Interviewer: What is the target, and where does the binder sit?

Designer: It is an IrrE N-terminal-like domain-containing protein from Eubacteriales. The binder, a nanobody, covers a largely hydrophobic loop, neighbouring strands and helical surfaces bearing several acidic residues. All structures and outcomes here are computed predictions, with nothing measured in a laboratory.

Interviewer: Numbering runs sequentially along each chain, without an antibody scheme.

The target sequence is: MDNYPDEYWYGLLLSKDSAARPLTSMQKSIIIKQSMQEAALQKEHIRKCFGDQPPESCLGRMGFDLKDDGREPMAAFLYMGLMEPDSKTVWINMTLISMVEHYMEVHMPEDISRRQKLREIVCWHELYHVIEECTPDIYTRNVRVPGRFLGMIPCCRKVEAASEIGAIHFSKLMSDVAFSPYIYTRYLMAAANQDLEVRYGH

The starting nanobody is: EVQLVESGGGLVQPGGSLRLSCAASGFTFRSYPMSWVRQAPGKGLEWIGRISTDYFTNYNPSLQSLVTISRDNSKNTLYLQMNSLRAEDTATYYCARETRRFGAMAYWGQGTTVTVSS

Backbone model:
Amino acid sequence: MDNYPDEYWYGLLLSKDSAARPLTSMQKSIIIKQSMQEAALQKEHIRKCFGDQPPESCLGRMGFDLKDDGREPMAAFLYMGLMEPDSKTVWINMTLISMVEHYMEVHMPEDISRRQKLREIVCWHELYHVIEECTPDIYTRNVRVPGRFLGMIPCCRKVEAASEIGAIHFSKLMSDVAFSPYIYTRYLMAAANQDLEVRYGH
Amino acid sequence: EVQLVESGGGLVQPGGSLRLSCAASGFTFRSYPMSWVRQAPGKGLEWIGRISTDYFTNYNPSLQSLVTISRDNSKNTLYLQMNSLRAEDTATYYCARETRRFGAMAYWGQGTTVTVSS
Repeated sequence: MDNYPDEYWYGLLLSKDSAARPLTSMQKSIIIKQSMQEAALQKEHIRKCFGDQPPESCLGRMGFDLKDDGREPMAAFLYMGLMEPDSKTVWINMTLISMVEHYMEVHMPEDISRRQKLREIVCWHELYHVIEECTPDIYTRNVRVPGRFLGMIPCCRKVEAASEIGAIHFSKLMSDVAFSPYIYTRYLMAAANQDLEVRYGH
Repeated sequence: EVQLVESGGGLVQPGGSLRLSCAASGFTFRSYPMSWVRQAPGKGLEWIGRISTDYFTNYNPSLQSLVTISRDNSKNTLYLQMNSLRAEDTATYYCARETRRFGAMAYWGQGTTVTVSS
């Protein structure tokens, strides 16, 4: 289930984005490659600017507070991290993080490293969205493809999934893990018995 | 502070129509996709649909013929038009701001109640 290459998971994200769903395999591959390259570029920038600092330190240096979101999650509204640009705050939900850690402890008890990396990966993921907020021309916020408004009117559509591909890949690179952090989303949904398909639509 | 305030609920006869509104404040409304969800008494949340920042809509297939979502970015307002209402559409209706995360929408309003009675 979790042994697929990164591009498999990023292709899954694109297939759930209504702007990207009708694209050809070649068009999707270009978006994936470019988003991965952007994540790698931003890793080099963060390391050049801040050195080998943990994500909490990097967030602070970029002017963001890191706070625990103590709200009870609703069944349909699950998230482990949230970047709020207007208040310059990254919220983490330690209840949901702990739920996923417990799920992994029960179902894959020998993979201690994957369980221990979750909080760090959530923080790096949100830091990528901070980078995007501070970098208006970043590739992953500016992917546009042809589309049709109301089925008839030619237009350009934003591929929102590119931002998430960038954030997931950045979190992988910064945490130096061998697996795709996308799998934590699947563990969250399994632990909460939720259906991801409703969130993204068709 | 992100605030979402739903309005326009009330009592309506079967077969009737109703338009709900969601007034948004505390964030740059035009920069976020928005959703409607509902919760019937004693039931779980049901996703109705979404509208993107560029006005593309996606709907729950079971509701697609009954609902239309729109937005007016100049008024920071999200709308839900419901037609041909039935008793099973009795619910509290919430608007929600979408956020891209490991997994969820993070903000919703207090809701507005729609009662469809024969």

What does F56L, in the binder's CDR2, do?

Designer: It ranks far lower than the start. The phenylalanine lies against target R148, F149, C155 and R157, while the leucine variant has no reliable placement. This patch probably needs the broad face of a ring.

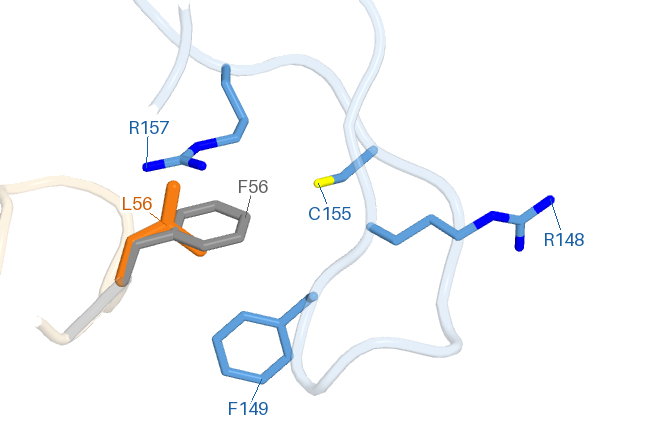
F56L is overlaid on the earlier pose beside target R148, F149, C155 and R157, with the old side chain gray, the new one orange and target residues blue. Throughout, dashed lines are the polar contacts of just the one model drawn; the discussion ignores those that don't recur across predictions.

Interviewer: And A106L, in CDR3?

Designer: That ranks lower, so the start stays. The alanine touches target Y79 and L82, and its backbone hydrogen-bonds to target R71. With leucine the pose is uncertain, which suggests there is little spare room.

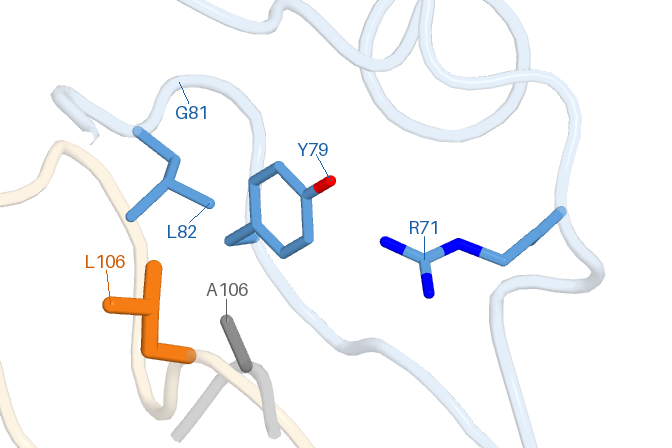
A106L is shown with target R71, Y79, G81 and L82.

Interviewer: What about D54E, in CDR2?

Designer: It ranks higher and becomes the running best. Aspartate only grazes target F149, C156, R157 and K158, whereas glutamate forms a salt bridge with target R144, presumably because one more methylene gives it the reach. Elsewhere, binder R101 gains a hydrogen bond to target H125, and binder Y107 meets target R71.

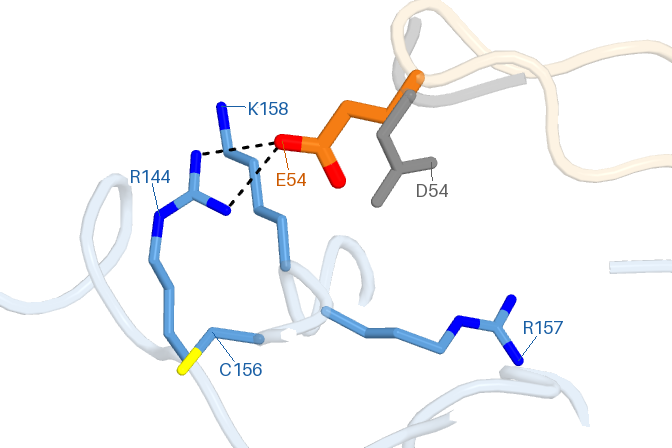
D54E is shown with target R144, C156, R157 and K158.

Interviewer: How does Y55F, next door, compare?

Designer: It ranks about level with the running best, and the tyrosine stays. Either ring rests on target F149, so the hydroxyl seems to add little.

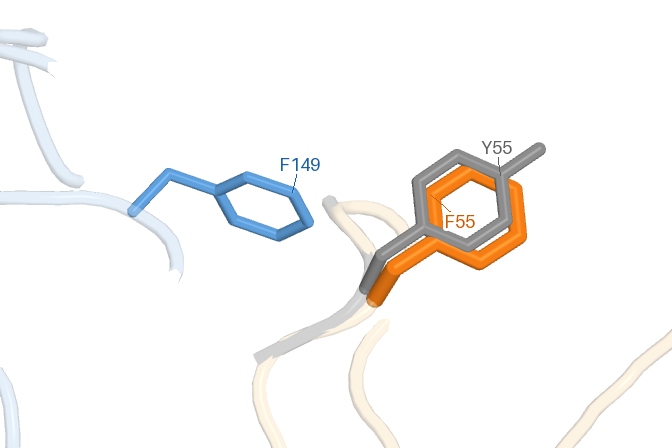
Y55F is shown beside target F149.

Interviewer: What happens with A106F in CDR3?

Designer: This step ranks far lower. Alanine's fit against target R71, Y79 and L82 gives way to a complex that cannot be modelled with confidence. Leucine costs something here and the larger phenylalanine costs more, a pattern consistent with crowding.

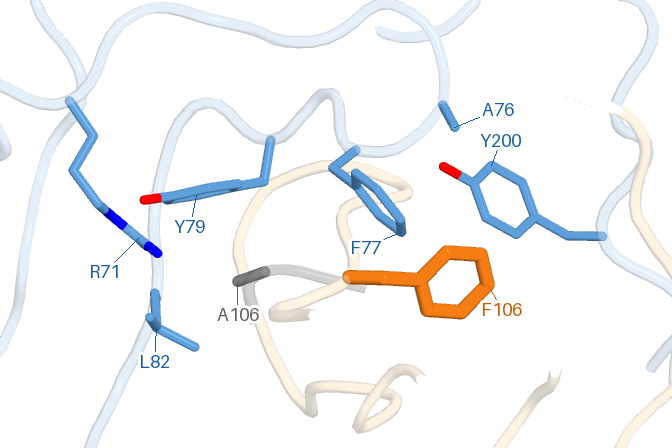
A106F is overlaid on the earlier pose among target residues including R71, F77, Y79 and L82.

Interviewer: And T28D, in CDR1?

Designer: The variant ranks lower. Both residues only brush target D86, and binder Y107 loses its contact with target R71. Placing one aspartate near another may be unfavorable, but such faint contact leaves the cause unsettled.

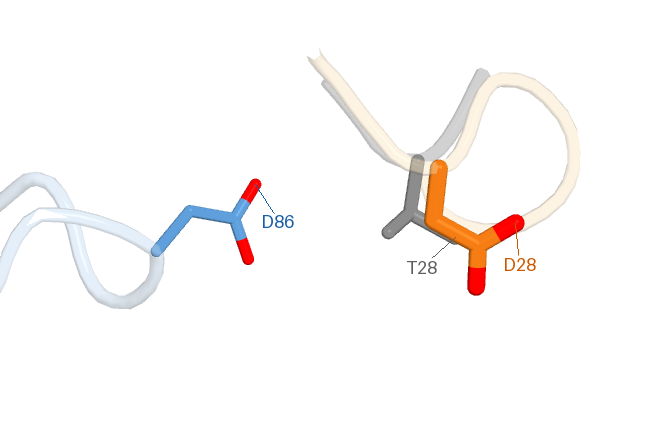
T28D is shown beside target D86.

Interviewer: Where does Y107D, in CDR3, land?

Designer: Lower than the running best. Tyrosine lies across target R71, L82 and E84 and hydrogen-bonds to E84. Aspartate makes a salt bridge with R71, but gives up the ring's packing and puts a negative charge near E84. The new ion pair apparently cannot cover those costs.

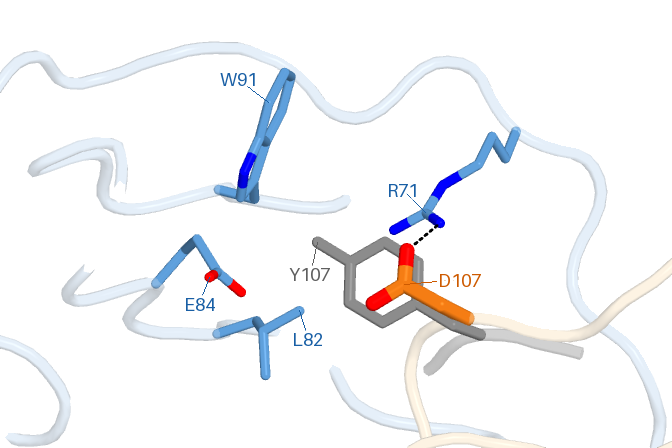
Y107D is shown with target R71, L82, E84 and W91.

Interviewer: What does R50N do in CDR2?

Designer: It ranks far lower. Arginine forms a salt bridge with target E160, while the shorter, neutral asparagine finds no lasting contact. A potentially repulsive approach between binder E98 and target E160 also disappears, but losing the bridge seems to matter more.

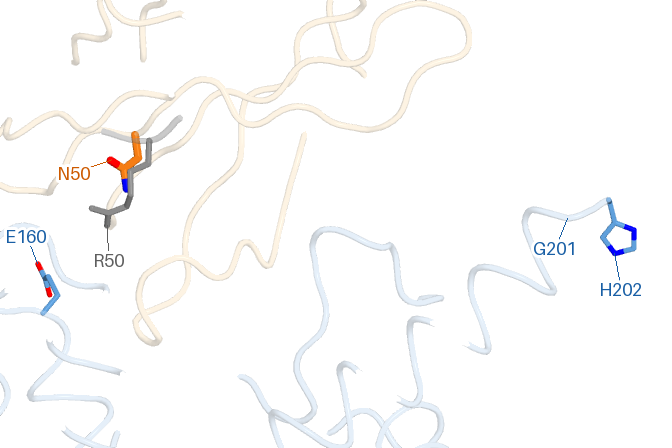
R50N is shown with target E160, G201 and H202.

Interviewer: And S52R, in the same loop?

Designer: That mutation also ranks far lower. Serine sits at the very edge of contact with target E160. Arginine might seem a natural partner for that acid, yet no dependable pose emerges. The side chain may simply be too large.

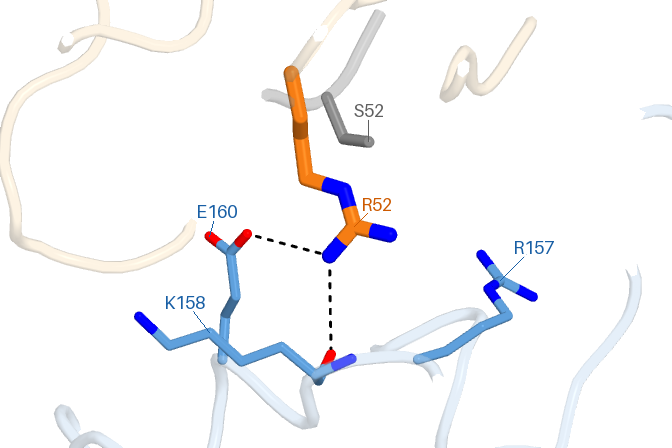
S52R is shown with target R157, K158 and E160.

Interviewer: How about R101S, in CDR3?

Designer: It ranks higher and joins D54E in the running best. Arginine makes salt bridges with target E126 and E164, presses against H125 and E164, and hydrogen-bonds to H125. Serine merely skims those residues and H129, so the contacts do not explain the gain. Possibly, confining a long, charged side chain and stripping away its water costs more than its interactions repay.

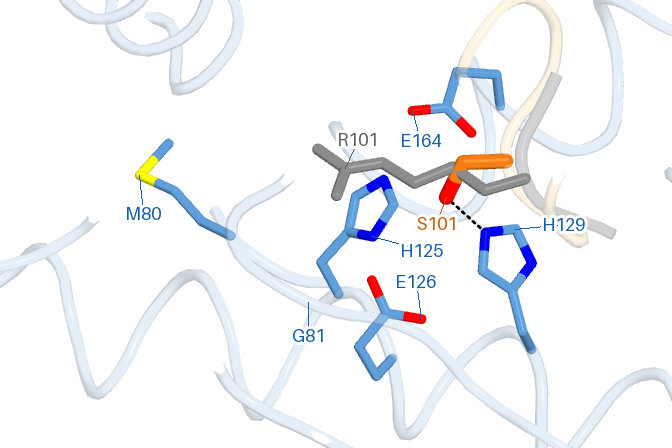
R101S is shown with target residues including H125, E126, H129 and E164.

Interviewer: What about the same exchange earlier in CDR3, R97S?

Designer: This one ranks far lower. The salt bridge to target E84 goes, serine has no stable partner, and the nanobody shifts. Binder T28 picks up target E84 and P85, and binder E98 moves away from target E160, but binder A106 loses its hold on target R71 and L82. R97 appears to anchor the pose, so two arginines in one loop can play very different roles.

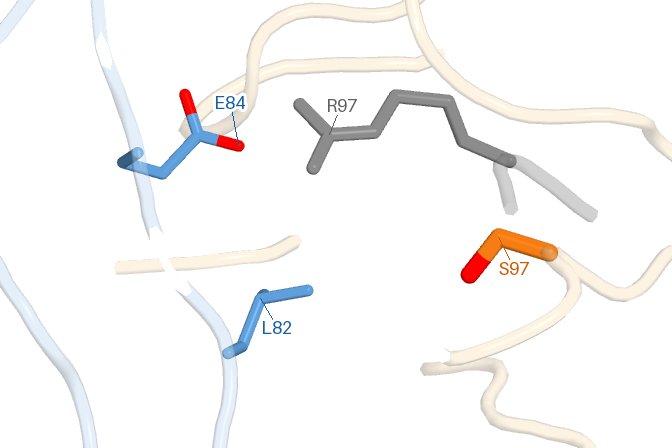
R97S is shown with target L82 and E84.

Interviewer: How does S52L fare in CDR2?

Designer: It ranks far lower. Serine has only its glancing contact with target E160, yet leucine leaves the binder without a trustworthy placement. A charged and a hydrophobic replacement fare alike, which points to size as the likely problem.

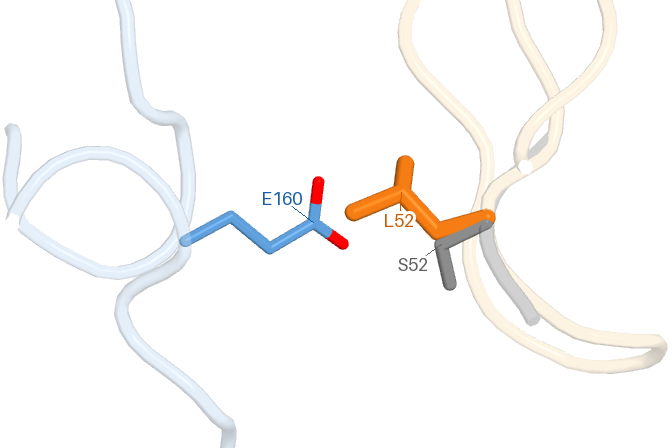
S52L is overlaid on the earlier pose beside target E160.

Interviewer: And N58D, also in CDR2?

Designer: This step ranks higher, and the running best now carries it with D54E and R101S. Both asparagine and aspartate hydrogen-bond to target S18, and binder framework residue Y94 gains contact with target M74. A carboxylate may accept that hydrogen bond better, though the added packing could also contribute.

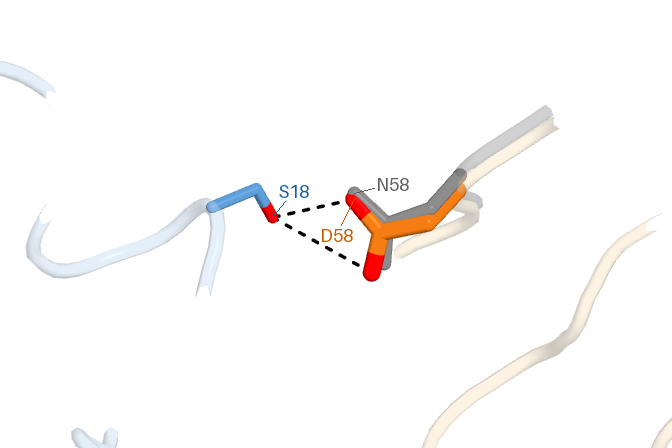
N58D is shown beside target S18.

Interviewer: What comes of A96Y, at the base of CDR3?

Designer: The design ranks far lower. Alanine nestles against target F77, whereas tyrosine keeps no consistent contact and the binder moves. Binder S101 and F102 find new partners in target G81, L82 and I121. However, binder V37 and Y94 come off target F77 and M74, and binder R100 loses its salt bridge to target E133. The ring probably takes up space that F77 needs.

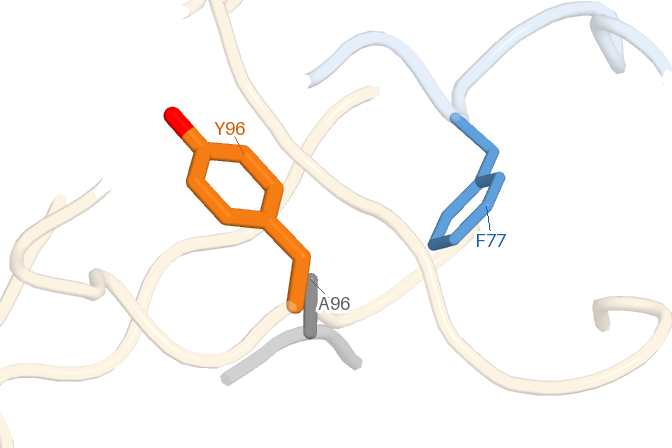
A96Y is shown beside target F77.

Interviewer: And E54M, in CDR2?

Designer: It ranks far lower, so the glutamate stays. The salt bridge with target R144 gives way to a faint touch on target F149. Binder F102 gains contacts with target E164, while binder Y107 loses its packing against target E84. Methionine has length and aspartate has charge, but this position seems to need both.

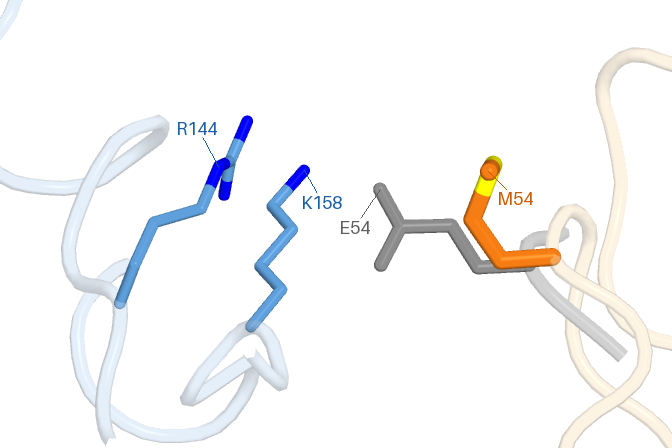
E54M is shown with target R144 and K158.

Interviewer: Which design is the best overall?

Designer: The one with D54E, N58D and R101S. It ranks far higher than the start, and its interface is predicted with confidence.

Its sequence is: EVQLVESGGGLVQPGGSLRLSCAASGFTFRSYPMSWVRQAPGKGLEWIGRISTEYFTDYNPSLQSLVTISRDNSKNTLYLQMNSLRAEDTATYYCARETRSFGAMAYWGQGTTVTVSS

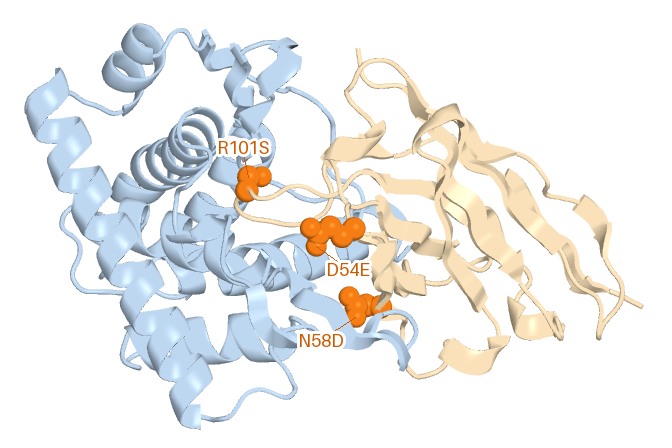
The whole final complex shows the target in pale blue and the binder in pale orange, with the side chains changed by D54E, N58D and R101S as orange spheres.

Interviewer: So what does this target want from a binder?

Designer: The predictions favor well-placed charge pairs: binder R50 with target E160, R97 with target E84, and a glutamate at 54 long enough to reach target R144. They also prefer aspartate to asparagine at 58, facing target S18.

They favor aromatic rings on the target's strands, with binder F56 against F149, C155 and R157, and binder Y107 over L82 and E84. At binder position 55, tyrosine and phenylalanine serve about equally.

The target loop from M74 to F77 rests on binder V37, L45, Y94, A96, M105 and W108, so much of that hydrophobic surface comes from the framework. Among these only A96 is varied, and the case for the others rests on modelled contacts alone.

Finally, the predictions favor small side chains at binder positions 52, 96 and 106, and serine over arginine at 101, despite the salt bridges arginine offers. They argue against adding bulk at those positions, and against aspartate at 28 or 107, where the target already has an acid nearby.